Mutations in a nanobody against a Thermoleptolyngbya peptidoglycan-binding protein

Target, the peptidoglycan-binding protein or possibly one domain of it: MKTVYSLQQFIAVLSGLGYFANSDANSDSLQNNPQPEQRKGQSQRARDDLQLAICTFQAHYGLPLTGEADQPTQEKARQLIRNLHHGLKQTVSPDLSISEFYGPRTVSAVQQFQAQHRLPATGVATASVRSAIEEDLKQQLRQALGRAGNRRTPCPCAN

Starting nanobody (VHH), numbered sequentially along the chain: QVQLVESGGGLVQAGGSLRLSCAASGITMSKSLMAWYRQDPGKQRALVARIFSQGSTYYDDSVKGRFTISRDNAKNTVHLQMNSLKPEDTAVYYCNAFEFLRSERYWGQGTQVTVSS

Modelled complex:
């Protein structure tokens, strides 16, 4: 059964994948004590930021530019999150359950990977962080094949 | 090289109409958010209207029902039809583009709109 994201779940997924950092307003909208007029503009800016984040995500993956969390957009997001969880499980968090959500356990696992690789521990799995996870897996495979020599009894944990 | 060139500004009596045009080059307009902003002397630029590549629009409350934004992706142009103009609409109007793939924002040089009483 495929996951259907609530709006809040989908915002968490896009944020976790790094798509809210693309907004010009986003860097300034995180101020703790906005002025009253800026507060009204922050609500409108938040809606703009979401629509821009969705369109940017859609453009990056060749999806229709609807600006909505439509079915093809959610399908791509689910695929990216599943791939992320598989990578995190095999690098830093063996007990991580594979899911399609970007929750606190995902944030913590991303932070662990970032810390191990001397990256800022933001908990945000940008495209560059996701690429780094894949490179780490490739390096682990090369090292395992070199140390194990040739053919031995298959590992029961082999995927 | 990205260029946004506005035209269609000028002087008009209150209650009149103007149509602003923005010719875009060096960007893929079908993959960009297009917008019109305006700037009063001594103030920051304020969003007037925007239109996404699929046609979804937003209007500031002060212009809703009077202004219409439209786009022609084939000609790489964006328009702002301004009806029932008021003296408070007097401003420099700027075309703006946000290109999704590069996450870059571009501005035109501005065109003056002056609405007399």

All structures and effects on binding are computed estimates, presumably reasonable but not measured.

1. When L33V, S103G and R105H were applied to the starting nanobody, the first reference, predicted binding weakened sharply. Nanobody L33 (CDR1) had rested against target L52, while in CDR3 S103 had grazed target N22 and T56, and R105 target D24. The mutant could not be placed reliably on the target. Shortening residue 33 may have removed useful hydrophobic contact, but the three effects could not be separated.

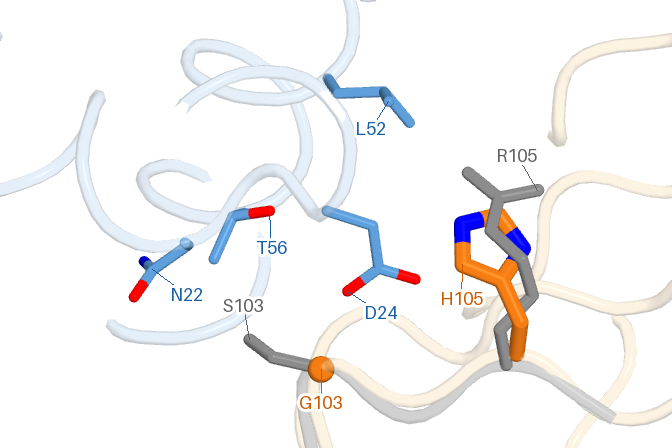
R105H and S103G, overlaid on the reference pose near target N22, D24, L52 and T56, with old side chains gray, new ones orange and target residues blue. These views use one predicted model apiece and draw its polar contacts as dashes; the text goes by what most predictions agree on, which may be fewer bonds.

2. The Y58R mutant was predicted to perform on a par with the reference and was not kept. In CDR2, the tyrosine had lain against target Q44, whereas the arginine met target D48 and formed a salt bridge with it. The new charge pairing apparently just compensated for the lost aromatic contact.

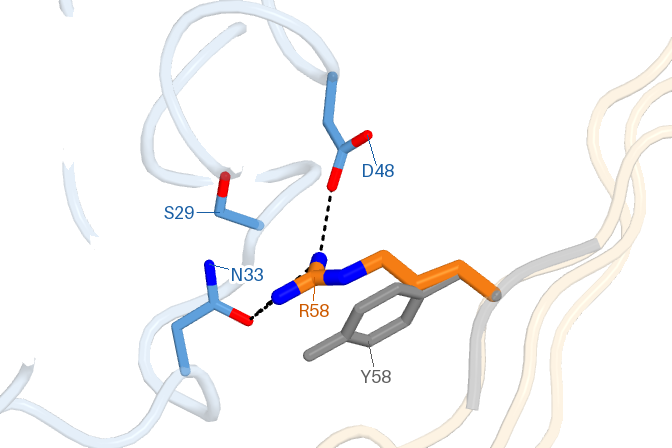
Y58R near target S29, N33 and D48, with the old nanobody overlaid on the new pose.

3. Following Y58R, F98Y and S103M, the modelled complex was more stable, and this mutant became the reference. Nanobody R58 again paired with target D48. In CDR3, Y98 kept the phenylalanine's contact with target L52, and M103 settled against target T56, which serine had only brushed. The pose shifted, separating nanobody K31 from target L65 and breaking the hydrogen bond from nanobody S56 to target Q51. Since Y58R alone had been neutral, the gain probably required one or both CDR3 mutations, perhaps through methionine's longer nonpolar side chain.

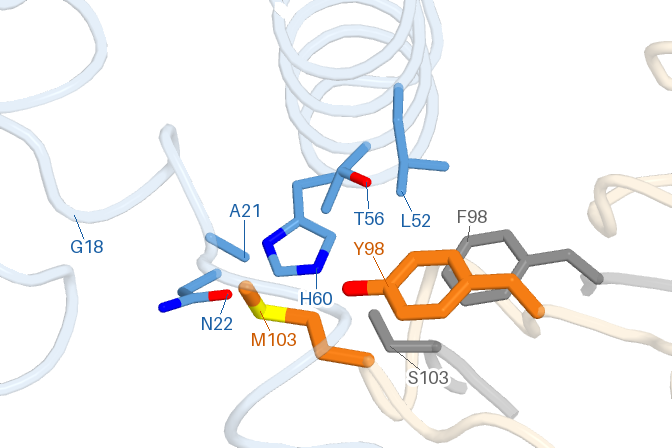
S103M and F98Y with target G18, A21, N22, L52, T56 and H60.

4. In the S56L/L101M mutant, predicted recognition of the target improved over the reference, and both mutations were carried forward. Nanobody residue 56 (CDR2) touched target Q51 only lightly before and after, and M101 (CDR3) lay against target A59 and H60 as leucine had. These unchanged contacts did not explain the gain.

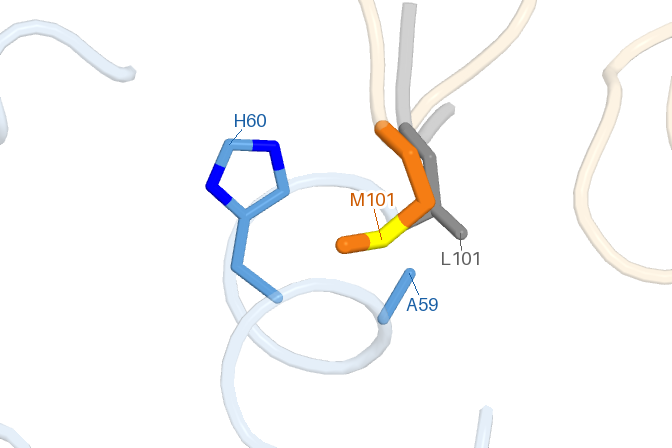
L101M beside target A59 and H60.

5. With F52W applied, predicted binding weakened, and the reference stood. Nanobody F52 (CDR2) had covered Q51, L52 and C55 on a target helix, but tryptophan retained only Q51. Nanobody R50 also lost its hydrogen bond to target Q51. The larger ring was probably too bulky to sit in the same place.

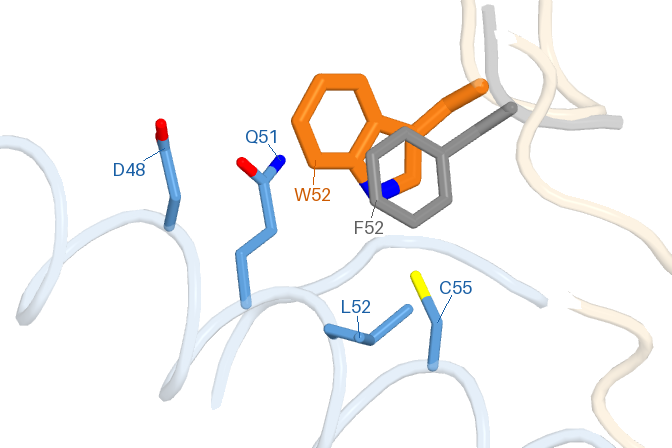
F52W with target D48, Q51, L52 and C55.

6. The F52L/S53G mutant was computed to perform about as well as the reference and was not adopted. The new leucine kept target Q51 and C55 but no longer reached target L52. Glycine gave up the serine's marginal contact with target L65, and neighboring nanobody Q54 lost both its packing against that residue and a hydrogen bond to its backbone. An aromatic ring thus seemed dispensable at nanobody position 52.

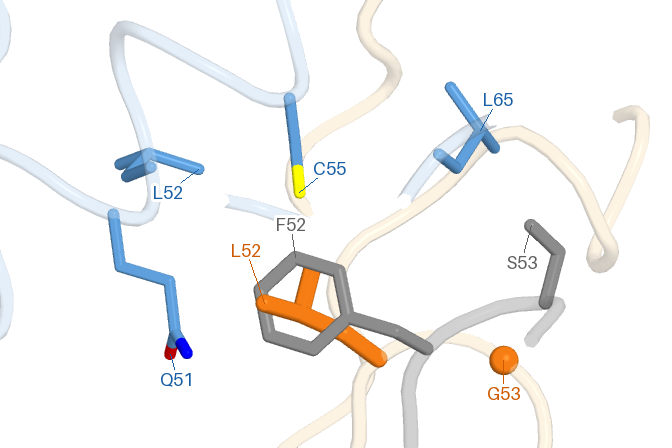
F52L and S53G with target Q51, L52, C55 and L65.

7. Following S53V and F100G, the predicted complex was far less stable, and both were discarded. Nanobody S53 had merely skimmed target L65. By contrast, F100 (CDR3) had spread across target L52, C55, T56 and A59, with its backbone hydrogen-bonded to target H60. No dependable binding arrangement emerged for the mutant. Removal of this central ring was the likelier cause, although it was not tested alone.

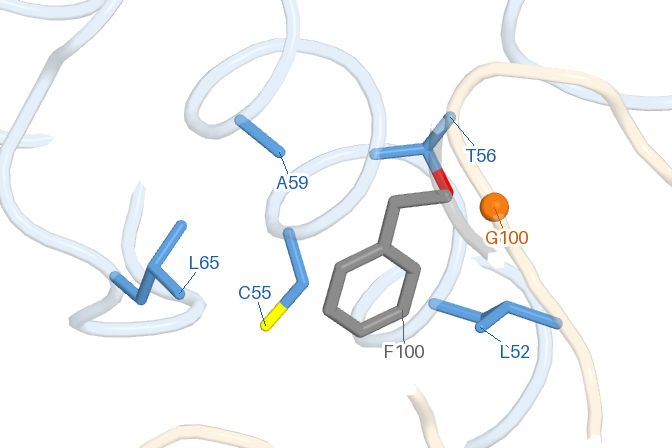
F100G, overlaid on the reference pose, with target L52, C55, T56, A59 and L65.

8. In the R58L mutant, predicted recognition was much poorer than in the reference, which was retained. The arginine had lain along target Q44 and formed a salt bridge with target D48. Leucine made no lasting contact, and the pose moved. It presumably lacked both the charge of arginine and the reach and polar tip shared by arginine and the original tyrosine.

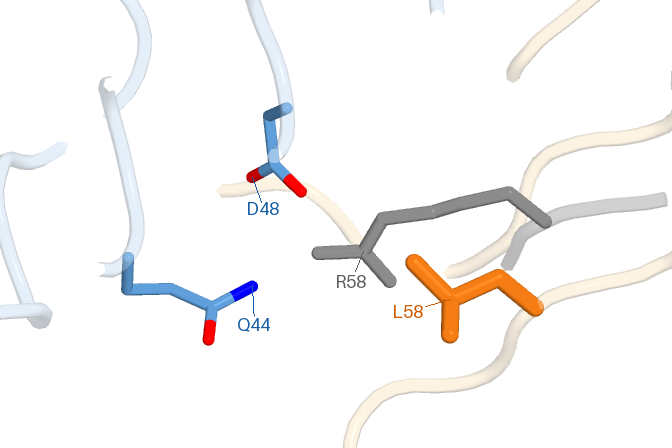
R58L with target Q44 and D48.

9. When F52I was applied, predicted binding strengthened, and this mutant became the reference. Isoleucine stayed against target Q51 and C55 but left target L52. Nanobody R50 lost its salt bridge to target D48, and nanobody Q54 its packing and backbone hydrogen bond with target L65. These losses did not account for an improvement, though a compact, branched hydrophobic side chain may simply have fitted the helix surface better.

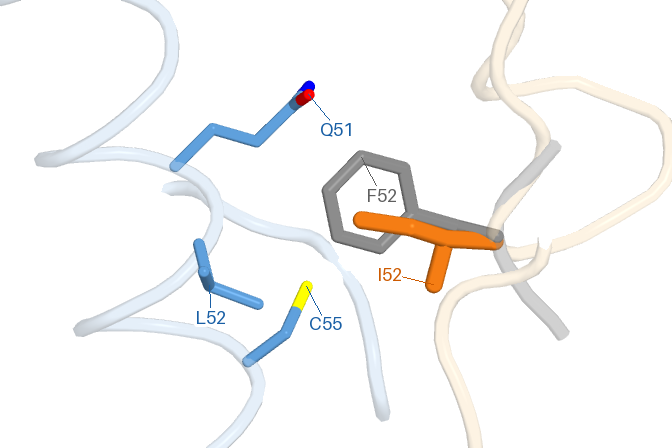
F52I with target Q51, L52 and C55.

10. The R50P/I52F mutant was predicted to perform far worse than the reference and was dropped. Nanobody R50 (CDR2) had leaned on target D48 and hydrogen-bonded to its backbone and to target Q51, while I52 had contacted target Q51 and C55. The mutant's position on the target was uncertain. Because phenylalanine had been tolerated earlier, suspicion fell mainly on proline, which cannot donate hydrogen bonds and may distort the strand.

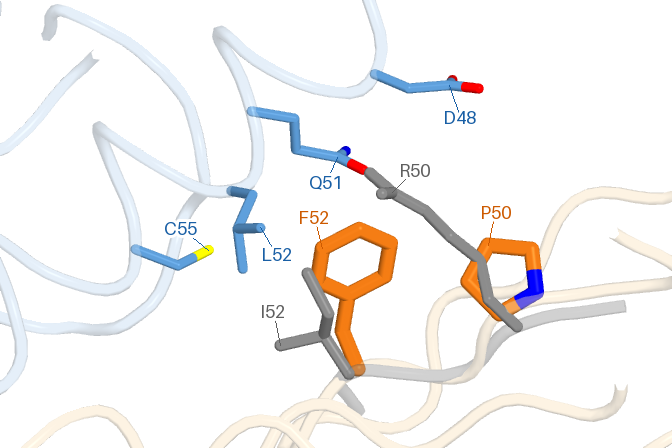
I52F and R50P, overlaid on the reference pose, with target D48, Q51, L52 and C55.

11. Following M101V, the modelled complex was less stable, so methionine was kept. It had lain against both target A59 and H60, whereas valine rested only on A59 and engaged H60 through a backbone hydrogen bond. Valine was probably too short to cover the histidine as methionine and leucine had.

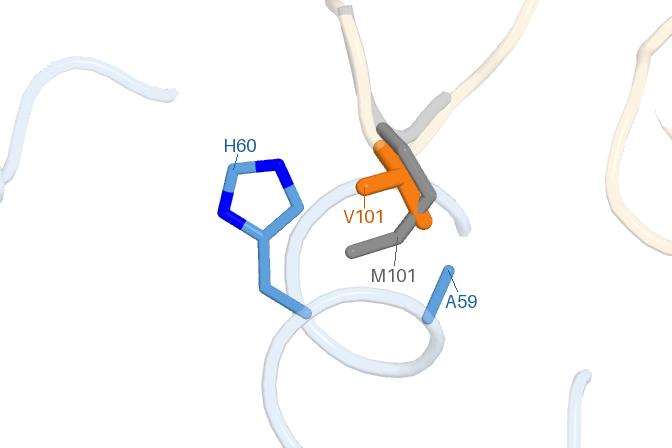
M101V beside target A59 and H60.

12. In the I52S/R105H mutant, predicted recognition was poorer, and the reference was unchanged. Serine lost the isoleucine's hold on target Q51 and C55. Nanobody H105 grazed target N22, S23 and D24, where arginine had grazed D24 and L52. Elsewhere, nanobody Q44 met target N26, R50 regained its salt bridge to target D48, and Q54 hydrogen-bonded to the backbone of target L65. These additions apparently could not offset the lost hydrophobic contact, although R105H may also have contributed.

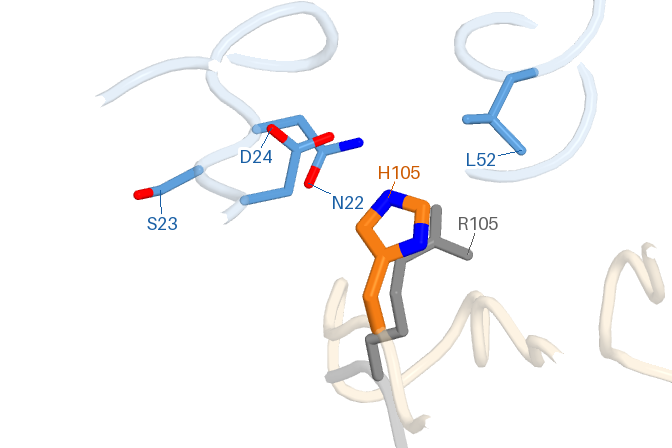
R105H with target N22, S23, D24 and L52.

13. With L56V, R58E and F100R applied, predicted binding weakened greatly, and none was retained. Nanobody L56 had made only glancing contacts with target Q51, C55 and the L65–G67 loop, and the mutant had no well-defined placement. In the reference arrangement, E58 would bring a like charge toward target D48, and R100 would put a charge on the largely nonpolar patch that phenylalanine had covered. Either could have been damaging.

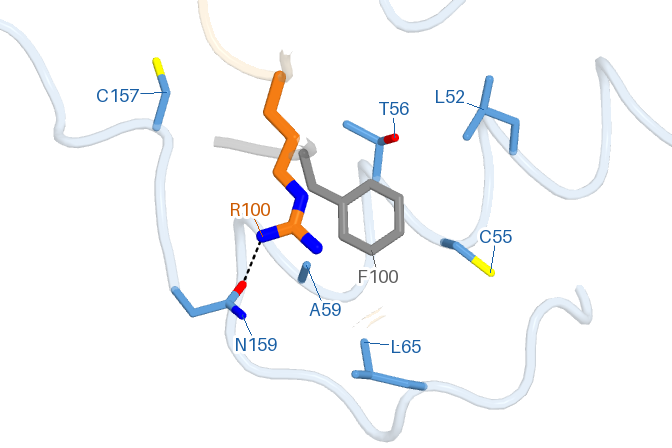
F100R with target L52, C55, T56, A59, L65, C157 and N159.

14. The M101E mutant was expected to perform worse than the reference and was set aside. Glutamate made a backbone hydrogen bond to target H60 but lost methionine's side-chain packing against target A59 and H60. Together with M101V, this suggested that the site called for nonpolar character as well as length.

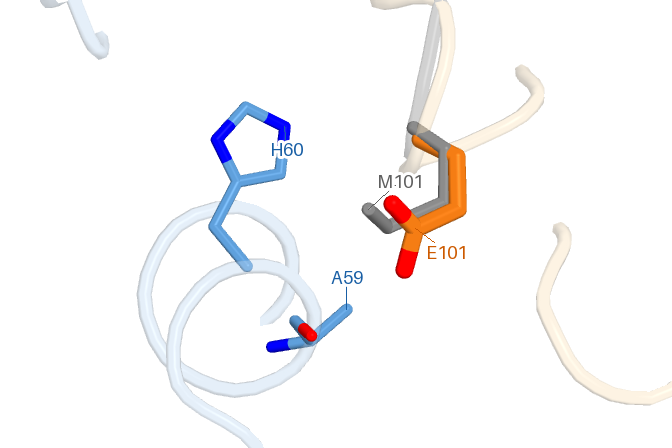
M101E beside target A59 and H60.

15. Following S30N, L33I and R58M, the computed complex was much less stable, and the reference remained. In CDR1, residue 30 still skimmed target L65 and residue 33 still met target L52. Nanobody M58 preserved contact with target Q44 and D48 but could not form the salt bridge. The pose shifted, and nanobody F100 parted from target L52, although nanobody R50 gained a salt bridge to target D48. Loss of the charge at position 58 was a plausible contributor, but was not isolated.

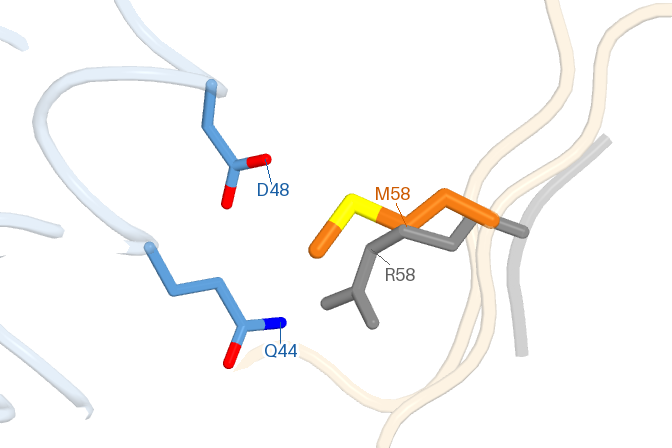
R58M with target Q44 and D48.

16. In the I52S/R58H/F100V mutant, predicted recognition was far poorer than in the reference, and all three mutations were discarded. No credible docked arrangement was obtained. The nanobody's smaller residues 52 and 100 would cover less of the target surface from Q51 to A59, and its mostly neutral H58 would pair poorly with target D48. Their individual contributions were unresolved.

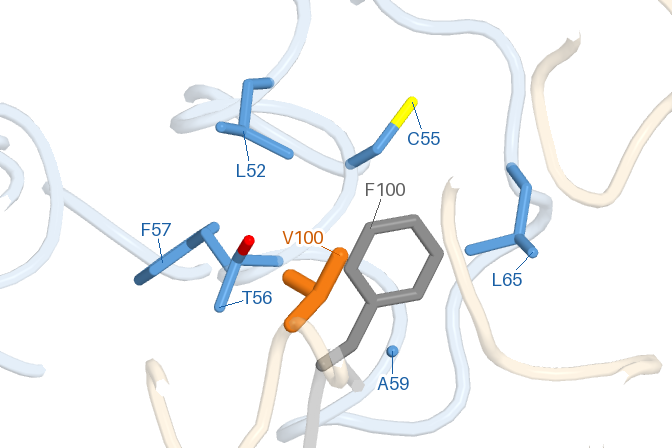
F100V, overlaid on the reference pose, with target L52, C55, T56, F57, A59 and L65.

17. When Y98T was applied, predicted binding fell steeply, so tyrosine was kept. Its ring had rested on target L52, and with threonine the nanobody could no longer be positioned with confidence. Phenylalanine had made the same contact, suggesting that a large aromatic side chain was needed to cover the leucine or to support CDR3.

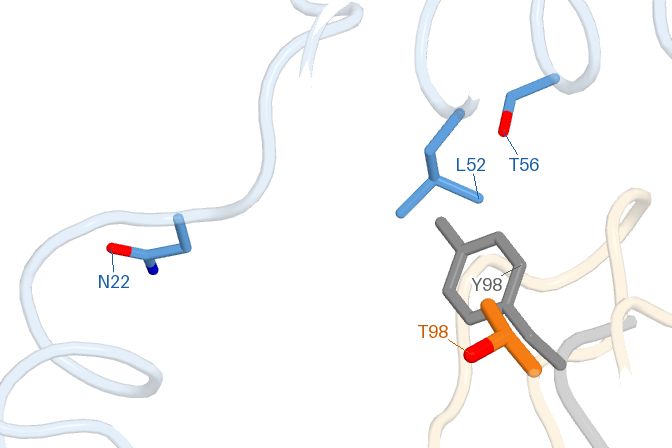
Y98T with target N22, L52 and T56.

18. The R58K/E99A mutant was predicted to perform worse than the reference and was not adopted. Lysine preserved the salt bridge to target D48 but lost target Q44, while nanobody residue 99 (CDR3) had no persistent target contact in either form. Nanobody R50 exchanged its packing and backbone hydrogen bond with target D48 for a salt bridge, and nanobody I52 left target Q51. Arginine's broad guanidinium group may have offered more than charge, although an indirect effect of E99A was not excluded.

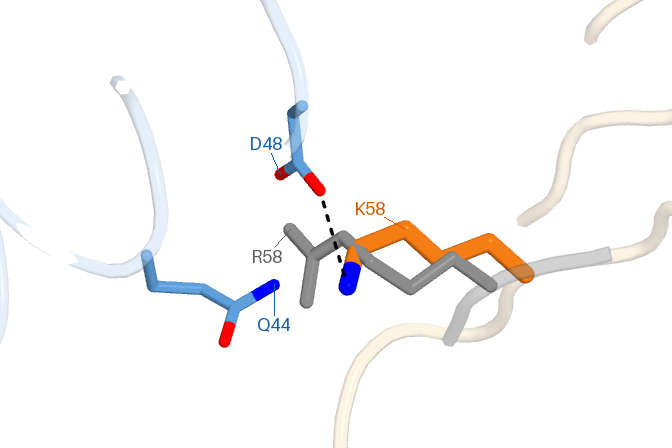
R58K with target Q44 and D48.

The best design was mutant 9, carrying F52I, S56L, Y58R, F98Y, L101M and S103M. It was predicted to bind far better than the starting nanobody, with a confidently modelled interface.

Final sequence: QVQLVESGGGLVQAGGSLRLSCAASGITMSKSLMAWYRQDPGKQRALVARIISQGLTRYDDSVKGRFTISRDNAKNTVHLQMNSLKPEDTAVYYCNAYEFMRMERYWGQGTQVTVSS

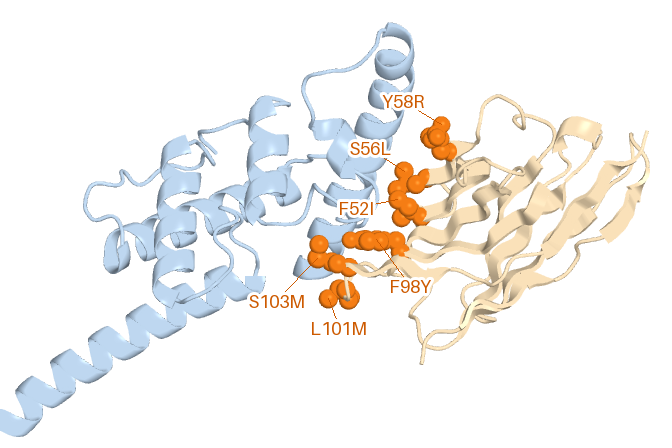
The whole final complex, with the target pale blue, the nanobody pale orange and side chains differing from the start shown as orange spheres.

Overall, the predictions favored hydrophobic coverage of the target's helical surface from Q51 to H60. Nanobody L33 and the aromatic Y98 covered target L52, and F100 spanned target L52, C55, T56 and A59. A medium-sized hydrophobic residue at nanobody position 52, best isoleucine, suited target Q51 and C55. Long nonpolar side chains suited the remaining CDR3 sites, with M101 against target A59 and H60, and M103 against target Y19, T56 and H60. At the polar end of the site, the predictions favored two nanobody arginines: R58 for contact with target Q44 and a salt bridge to D48, and R50 for hydrogen bonds to target Q51 and the D48 backbone.

As single nanobody mutations, tryptophan at 52, leucine at 58, threonine at 98, and valine or glutamate at 101 were disfavored. Proline at 50, serine at 52, and the other replacements of R58 and F100 also fared poorly, but only in combinations, which made the case against each less certain.